# Antibody Fv variants against a Lachnospiraceae PTS EIIB protein

The target is a PTS EIIB type-3 domain-containing protein from Lachnospiraceae.

Target sequence: MKRIVLICMSGLSTNLLVNKMKRTAKERGIEAEICAMSELAFTRYEKPTDVLLLGPQVSFRLEEMKQKLCPAGVRVALIEPENFARMDAEAVLQQAMEA

Starting Fv: VH: EVQLVESGGGLVQPGGSLRLSCAASGFTSGYSITNWVRQAPGKGLEWVGQIFIVEEYSTTHYAESVKGRFTISRDDSKNSLYLQMNSLKTEDTAVYYCARIPLEGGIQVLYWGQGTTVTVSS VL: DIVMTQTPLSLSVTPGQPASISCKSSQSLLDWDDDRLINWVLQKPGQSPQRLIYEASKRYSGVPDRFSGSGSGTDFTLKISRVEAEDVGVYYCMQLGLETTFGQGTKLEIK

Computed backbone of the complex, before any changes:
Amino acid sequence: MKRIVLICMSGLSTNLLVNKMKRTAKERGIEAEICAMSELAFTRYEKPTDVLLLGPQVSFRLEEMKQKLCPAGVRVALIEPENFARMDAEAVLQQAMEA
Amino acid sequence: EVQLVESGGGLVQPGGSLRLSCAASGFTSGYSITNWVRQAPGKGLEWVGQIFIVEEYSTTHYAESVKGRFTISRDDSKNSLYLQMNSLKTEDTAVYYCARIPLEGGIQVLYWGQGTTVTVSS
Amino acid sequence: DIVMTQTPLSLSVTPGQPASISCKSSQSLLDWDDDRLINWVLQKPGQSPQRLIYEASKRYSGVPDRFSGSGSGTDFTLKISRVEAEDVGVYYCMQLGLETTFGQGTKLEIK
Repeated sequence: MKRIVLICMSGLSTNLLVNKMKRTAKERGIEAEICAMSELAFTRYEKPTDVLLLGPQVSFRLEEMKQKLCPAGVRVALIEPENFARMDAEAVLQQAMEA
Repeated sequence: EVQLVESGGGLVQPGGSLRLSCAASGFTSGYSITNWVRQAPGKGLEWVGQIFIVEEYSTTHYAESVKGRFTISRDDSKNSLYLQMNSLKTEDTAVYYCARIPLEGGIQVLYWGQGTTVTVSS
Repeated sequence: DIVMTQTPLSLSVTPGQPASISCKSSQSLLDWDDDRLINWVLQKPGQSPQRLIYEASKRYSGVPDRFSGSGSGTDFTLKISRVEAEDVGVYYCMQLGLETTFGQGTKLEIK
């Protein structure tokens, strides 16, 4: 079970992407828990997280989040802007599932 | 102040072409959805197409009735979007609006322009 | 693929009486809080559409408080507590998705 969190500034586009990712994971038999939240909500989020994906709008936060979270075993990555623009759930899910 | 201003409407013959502009001010240009919406005389609102902008990347999507004939494009230097309409038909006669959803910030609201009129007639 | 269905499509109301318009979406777009996507607009005769309600229940600036929105999930309602002559026009619900979709419109007339 991989626990994936997406951090965004906008709920509309990120929620749509998360819903597509959930459908893709179900179709492919991938065991993943996928959700989106704001950065502030994430500071109060106490569930284990394996992968944190940053939306393009918050790309400036990438290095700080890596410094804070990698020691706790969280892989932090930026969603490629082109894949986000395309709502390419397959590509984003593959990025999250990578080791 | 947030503003959207459409321009470029006019009278055109069937089979002709026309380019509409949507000039934006008070928006950041890096992250948004902008829709083109039209209303034929006496009819309801009809979605025409959209552009989803993520920094330098964008994707477009079109209603089946205009696919292959209409193209949405961007000019970031002018903070403007265009609707290129080719092979126009009389049923394309409508008031055309651009409508934008900024995706930066917490509130997901739609901003409308004032509309520009396109008449396709012999 | 979201379809927005409004009922009724036409409504005749005596001035001063309430009016209610229903809007149903064919499916939810979000795991939570679909009301954040719901907007209502009014198009008065001969005019461009004007904004009334955002996030299902919040009035845009300048909208009289006799207009109220409610609902969640797939079911949303616009109410006018006391219809006035200036309220005549066509009301559209819309869902702010990546492909923004509109209801068919509800024409409000005065009896």

Every structure and binding effect described here is computed, not measured.

## CDR-H3 and the surrounding loops

In the first trial, H:Gln108Asp greatly reinforces the predicted interaction. (H: and L: mark the antibody's heavy and light chains, target residues have no prefix, and each chain is numbered sequentially.) The starting Fv has no reliable placement on the target, so there are no glutamine contacts to compare. The aspartate, in CDR-H3, lies against Ser10 and Leu12 and hydrogen-bonds to Ser10 and to the backbone of Gly11 and Leu12.

A target helix begins at Gly11, and the first turn of a helix offers free amide groups and a partial positive charge. A short carboxylate probably caps it better than a longer, neutral glutamine can. This variant becomes the parent, the best design so far, on which the next trial is built.

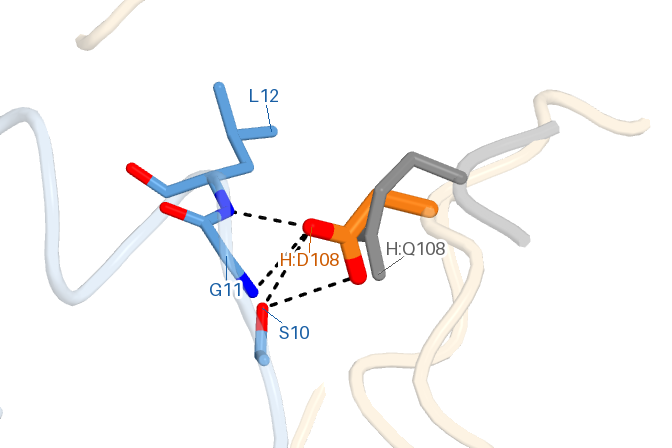
H:Gln108Asp beside Ser10, Gly11 and Leu12, with the old side chain gray, the new one orange and the target residues blue. The close-ups each come from a single predicted structure, whose polar contacts are dashed; only those that persist from model to model count as bonds in the text.

Versus the parent, the second trial's pair of H:Leu103His and L:Leu96Lys is predicted to bind far worse. In the parent, H:Leu103 of CDR-H3 rests against Ser10 and makes a backbone hydrogen bond to Gln57, while L:Leu96 of CDR-L3 covers Leu12. With both replaced, the Fv has no dependable pose. Putting polar or charged groups where leucines were packing is a plausible cause, though the loss cannot be assigned to either mutation alone. Neither is kept.

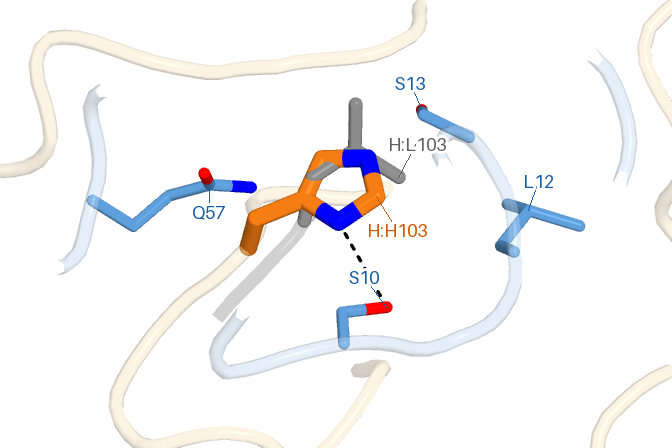
H:Leu103His with target residues Ser10, Leu12, Ser13 and Gln57.

With H:Tyr31Phe and L:Arg36Ile together, in the third trial, affinity is expected to increase. In CDR-H1, the phenylalanine meets Pro56 and Gln57 just as the tyrosine did, so those contacts do not need the hydroxyl. In CDR-L1, the arginine only grazed Gly11 and Asn15, whereas the isoleucine settles against Gly11 and Leu12. Nearby, L:Asp31 gains a backbone hydrogen bond to Asn19 and a salt bridge to Arg23, and L:Trp32 reaches Asn15, although H:Ile101 eases away from Leu12.

The new contacts cluster in CDR-L1, which suggests that a compact hydrophobe suits the start of this helix better than a long cation. Neither mutation is tested alone, however, so the gain belongs to the pair. Both pass into the new parent.

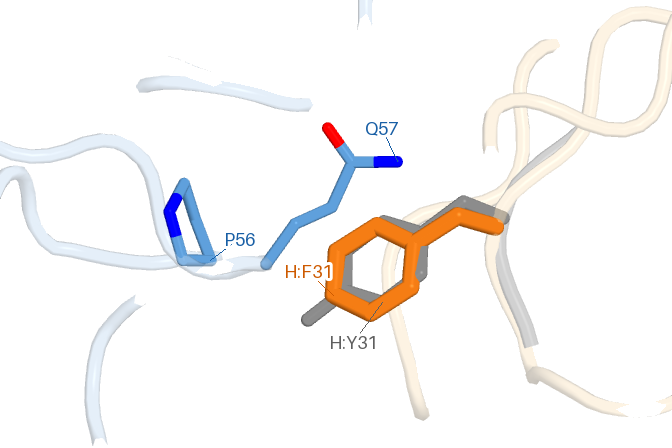
H:Tyr31Phe with target residues Pro56 and Gln57.

The fourth trial combines H:Thr59Phe with H:Asp108Arg, and the modelled interaction is severely undermined. The parent's H:Thr59, in CDR-H2, hydrogen-bonds to the backbone of Ala85, which a phenylalanine side chain cannot do. Arginine at H:108 brings a positive group to the amides that the aspartate was capping. No convincing complex emerges, and either change could be responsible. The parent stands.

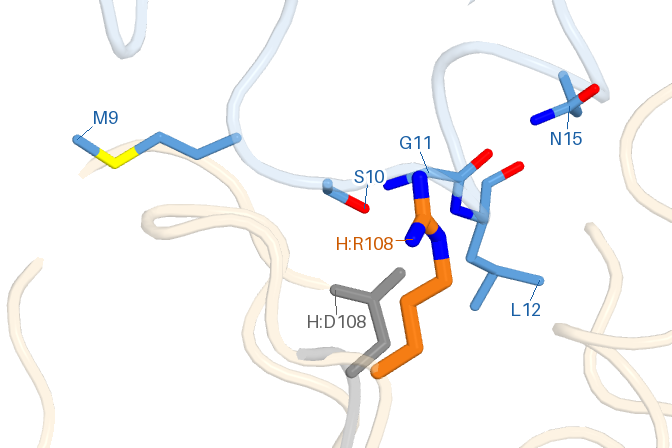
H:Asp108Arg laid onto the parent's pose, with target residues Met9, Ser10, Gly11, Leu12 and Asn15.

Compared with the parent, H:Asp108Tyr alone binds far worse in the fifth trial's prediction. The aspartate's hydrogen bonds to Ser10, Gly11 and Leu12 are given up, and the Fv can no longer be placed with confidence. Glutamine, arginine and tyrosine are all larger than aspartate and all lack its negative charge, so the site may be selecting for size, charge or both. The aspartate stays.

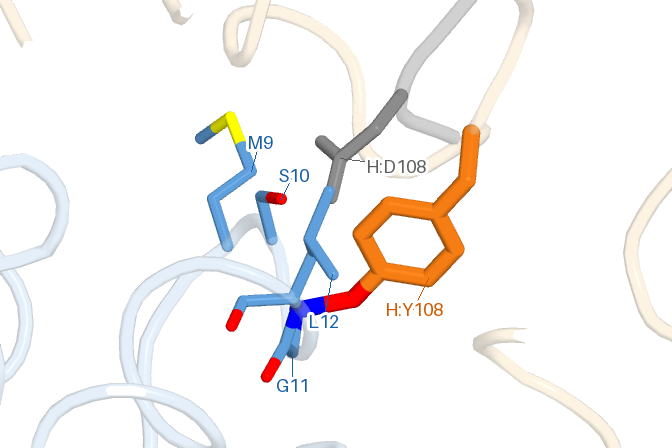
H:Asp108Tyr with target residues Met9, Ser10, Gly11 and Leu12.

With H:Leu103Ile, the sixth trial, predicted affinity falls sharply. The isoleucine still touches Ser10, but the backbone hydrogen bond to Gln57 is gone. Farther off, H:Glu55 leaves Pro81, L:Leu30 leaves Leu16, and the salt bridge from L:Asp31 to Arg23 breaks. The two side chains are alike in size and hydrophobicity, so shape is the likely issue: branching at the beta carbon may alter the CDR-H3 backbone and shift the whole Fv. Leucine is retained.

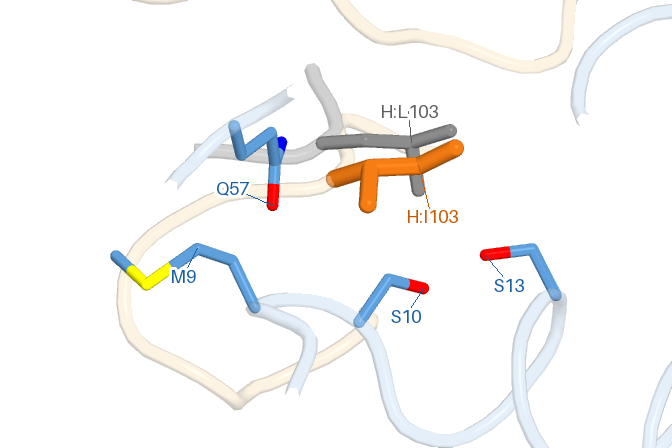
H:Leu103Ile with target residues Met9, Ser10, Ser13 and Gln57.

## CDR-H2 and the target's Pro81 to Met87 stretch

In the seventh trial, H:Phe52Ala badly undermines the computed interaction. The parent's ring sits among Ser13, Phe84, Ala85 and Met87, bridging two segments of the target that are distant in sequence. A methyl group presumably leaves this largely nonpolar patch unfilled, and the variant finds no well-defined binding mode. It is set aside.

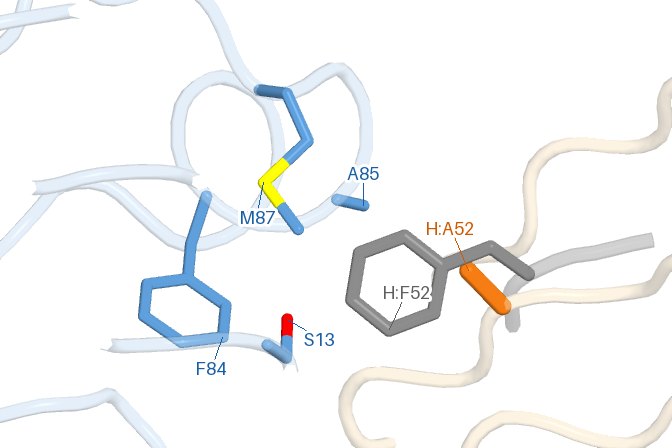
H:Phe52Ala with target residues Ser13, Phe84, Ala85 and Met87.

Against the parent, the eighth trial's H:Tyr57Asn and H:Ile101Val are predicted to bind far worse. The tyrosine spans Pro81 and Glu82, while the asparagine reaches only Glu82. In CDR-H3, the valine makes fuller contact with Leu12 than the isoleucine did, and on the other chain L:Leu37 picks up Leu16. On the other hand, H:Glu55 loses Pro81, and L:Asp31 loses both its backbone hydrogen bond to Asn19 and its salt bridge to Arg23. Uncovering Pro81 may contribute, but this trial cannot separate the mutations. Both are dropped.

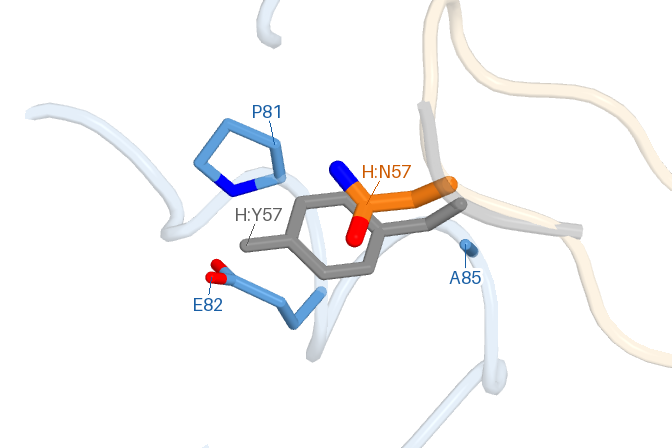
H:Tyr57Asn with target residues Pro81, Glu82 and Ala85.

With H:Tyr57Thr by itself, in the ninth trial, affinity is expected to decrease steeply. The threonine touches Glu82 and Ala85 but misses Pro81, as H:Glu55 now does too. H:Phe52 also loses Ser13, and L:Leu30 loses Asn15. New contacts from H:Thr59 to Ala85 and from H:Ile101 to Leu12, plus a backbone hydrogen bond from L:Ser28 to Arg23, do not compensate. Aromatic rings stack well on proline, and that is probably what both threonine and asparagine fail to replace. The parent keeps its tyrosine.

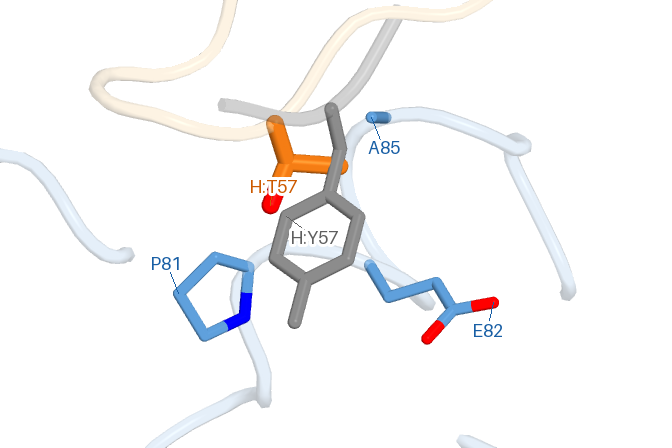
H:Tyr57Thr with target residues Pro81, Glu82 and Ala85.

Owing to H:Phe52Leu, the tenth trial's predicted interaction is much weakened. Leucine holds on to Ala85 and Met87 but no longer reaches Ser13 or Phe84. In the light chain, L:Leu30 loses Leu16, and L:Asp31 trades its Arg23 salt bridge for contact with Lys22. Hydrophobicity alone seems insufficient at H:52, where the breadth of the ring, and perhaps its aromatic pairing with Phe84, appears to matter. The mutation is not carried forward.

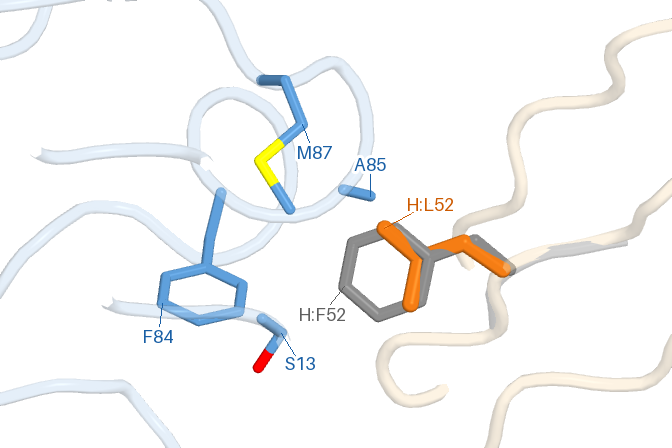
H:Phe52Leu with target residues Ser13, Phe84, Ala85 and Met87.

## CDR-L1 and CDR-H1 along the Gly11 to Arg23 helix

Relative to the parent, L:Ile36Tyr in the eleventh trial is modelled as binding worse. Where the isoleucine sat against Gly11 and Leu12, the tyrosine merely brushes Asn15. H:Ile101 regains Leu12, but L:Leu30 comes away from Asn15, Leu16 and Asn19. Like the original arginine, tyrosine may be too long to tuck in here, and its bulk could lift part of CDR-L1 off the helix. Isoleucine remains.

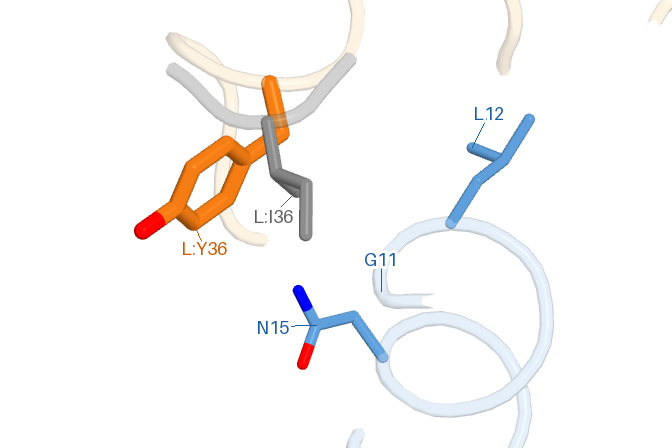
L:Ile36Tyr with target residues Gly11, Leu12 and Asn15.

With H:Ile33Asp, the twelfth trial, computed affinity decreases. This CDR-H1 isoleucine lies against Leu12, and the aspartate makes no persistent contact with the target. The contrast with H:Asp108 is useful, since both positions approach the same target residue. A carboxylate suits the backbone of Leu12, but presumably has nothing to offer its greasy side chain. The parent is unchanged.

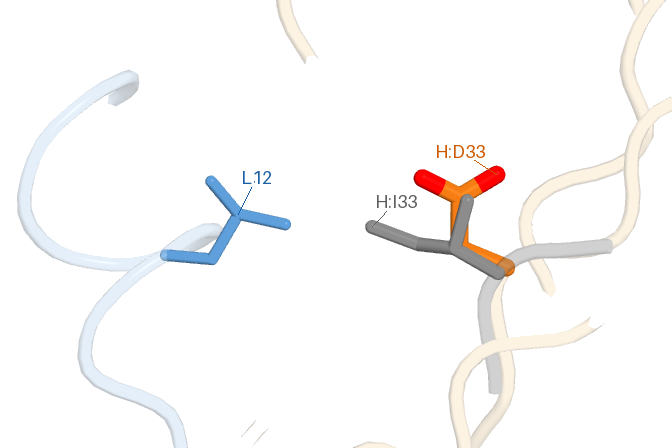
H:Ile33Asp with target residue Leu12.

In the thirteenth trial, L:Leu29Val reinforces the predicted interaction. This CDR-L1 residue engages the target through its backbone, which keeps its hydrogen bond to Asn19 and adds one to Arg23. The side chain's effect is therefore probably indirect, with the smaller, beta-branched valine letting the loop present its main chain more favorably to the helix. This variant becomes the parent.

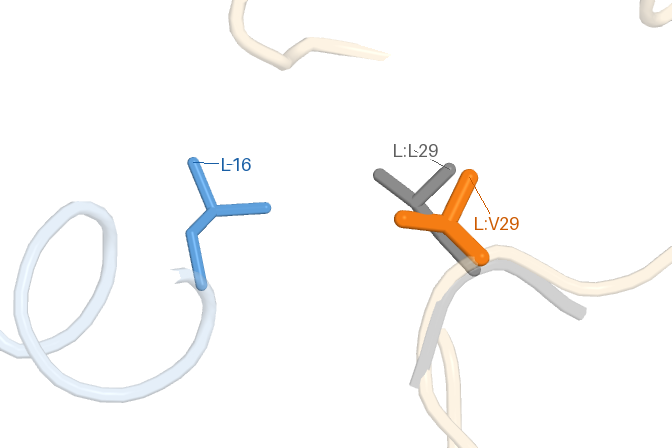
L:Leu29Val with target residue Leu16.

## CDR-H2 and CDR-L1 across the interface

Versus this parent, the fourteenth trial's H:Tyr57Asp is predicted to bind far worse. The ring that covered Pro81 and Glu82 is removed, and no trustworthy pose remains. Aspartate lacks a broad face for the proline, as asparagine and threonine do, and it may also be repelled by Glu82. It is not adopted.

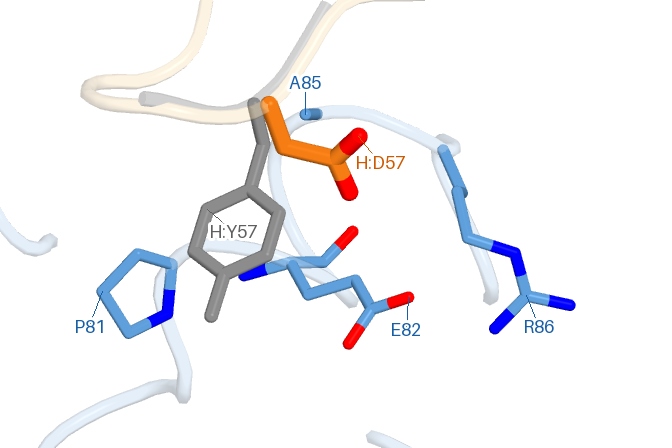
H:Tyr57Asp laid onto the parent's pose, with target residues Pro81, Glu82, Ala85 and Arg86.

With H:Phe52Glu and L:Trp32Asp, in the fifteenth trial, affinity is expected to drop greatly. In the parent, H:Phe52 fills the patch around Phe84, and L:Trp32 lies along Asn15, Val18, Asn19 and Lys22. Once both rings give way to acids, the Fv's position on the target is uncertain. The earlier H:Phe52 variants suggest that losing this ring could be enough, so the tryptophan's own contribution is unresolved. Neither mutation is kept.

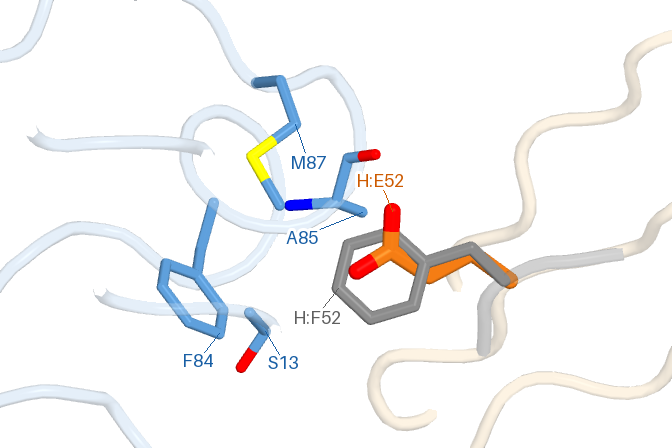
H:Phe52Glu laid onto the parent's pose, with target residues Ser13, Phe84, Ala85 and Met87.

## The whole interface

The best design overall comes from the thirteenth trial and carries H:Tyr31Phe, H:Gln108Asp, L:Leu29Val and L:Arg36Ile. Its interface is modelled with confidence, and it is predicted to bind far better than the starting Fv.

Final Fv: VH: EVQLVESGGGLVQPGGSLRLSCAASGFTSGFSITNWVRQAPGKGLEWVGQIFIVEEYSTTHYAESVKGRFTISRDDSKNSLYLQMNSLKTEDTAVYYCARIPLEGGIDVLYWGQGTTVTVSS VL: DIVMTQTPLSLSVTPGQPASISCKSSQSVLDWDDDILINWVLQKPGQSPQRLIYEASKRYSGVPDRFSGSGSGTDFTLKISRVEAEDVGVYYCMQLGLETTFGQGTKLEIK

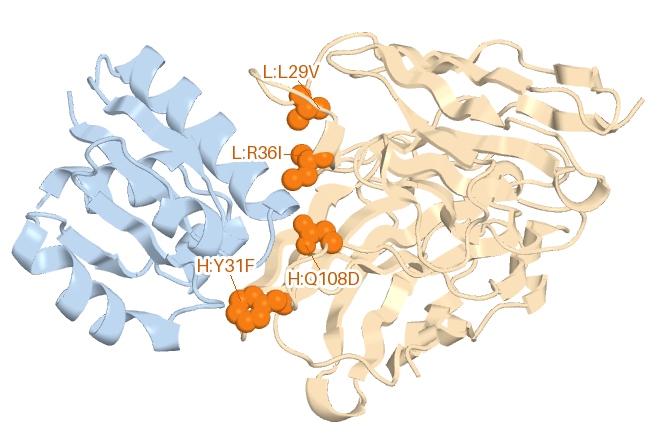
The final complex, with the target pale blue, the binder pale orange and the side chains that differ from the start as orange spheres.

The predictions favor a binder that caps the helix beginning at Gly11 with a short carboxylate, H:Asp108, and surrounds Gly11 and Leu12 with aliphatic side chains such as H:Ile33, L:Ile36 and L:Leu96. Across Pro81 to Met87 they favor aromatic rings, with H:Phe52 reaching Phe84 and H:Tyr57 covering Pro81. At H:103, leucine is preferred, with its backbone bonded to Gln57.

Along the rest of the Gly11 helix, the favored CDR-L1 has valine at L:29, backbone hydrogen bonds to Asn19 and Arg23, packing from L:Leu30 and L:Trp32, and a salt bridge from L:Asp31. H:Phe31, H:Val54, H:Glu55, H:Thr59 and L:Leu98 complete the modelled surface, though no trial isolates their importance.

The changes to avoid are larger, non-acidic residues at H:108, smaller replacements for the CDR-H2 rings, long side chains at L:36, and charge against the side chain of Leu12. Even conservative swaps need care, since in these predictions beta branching accompanies a gain at L:29 and a large loss at H:103.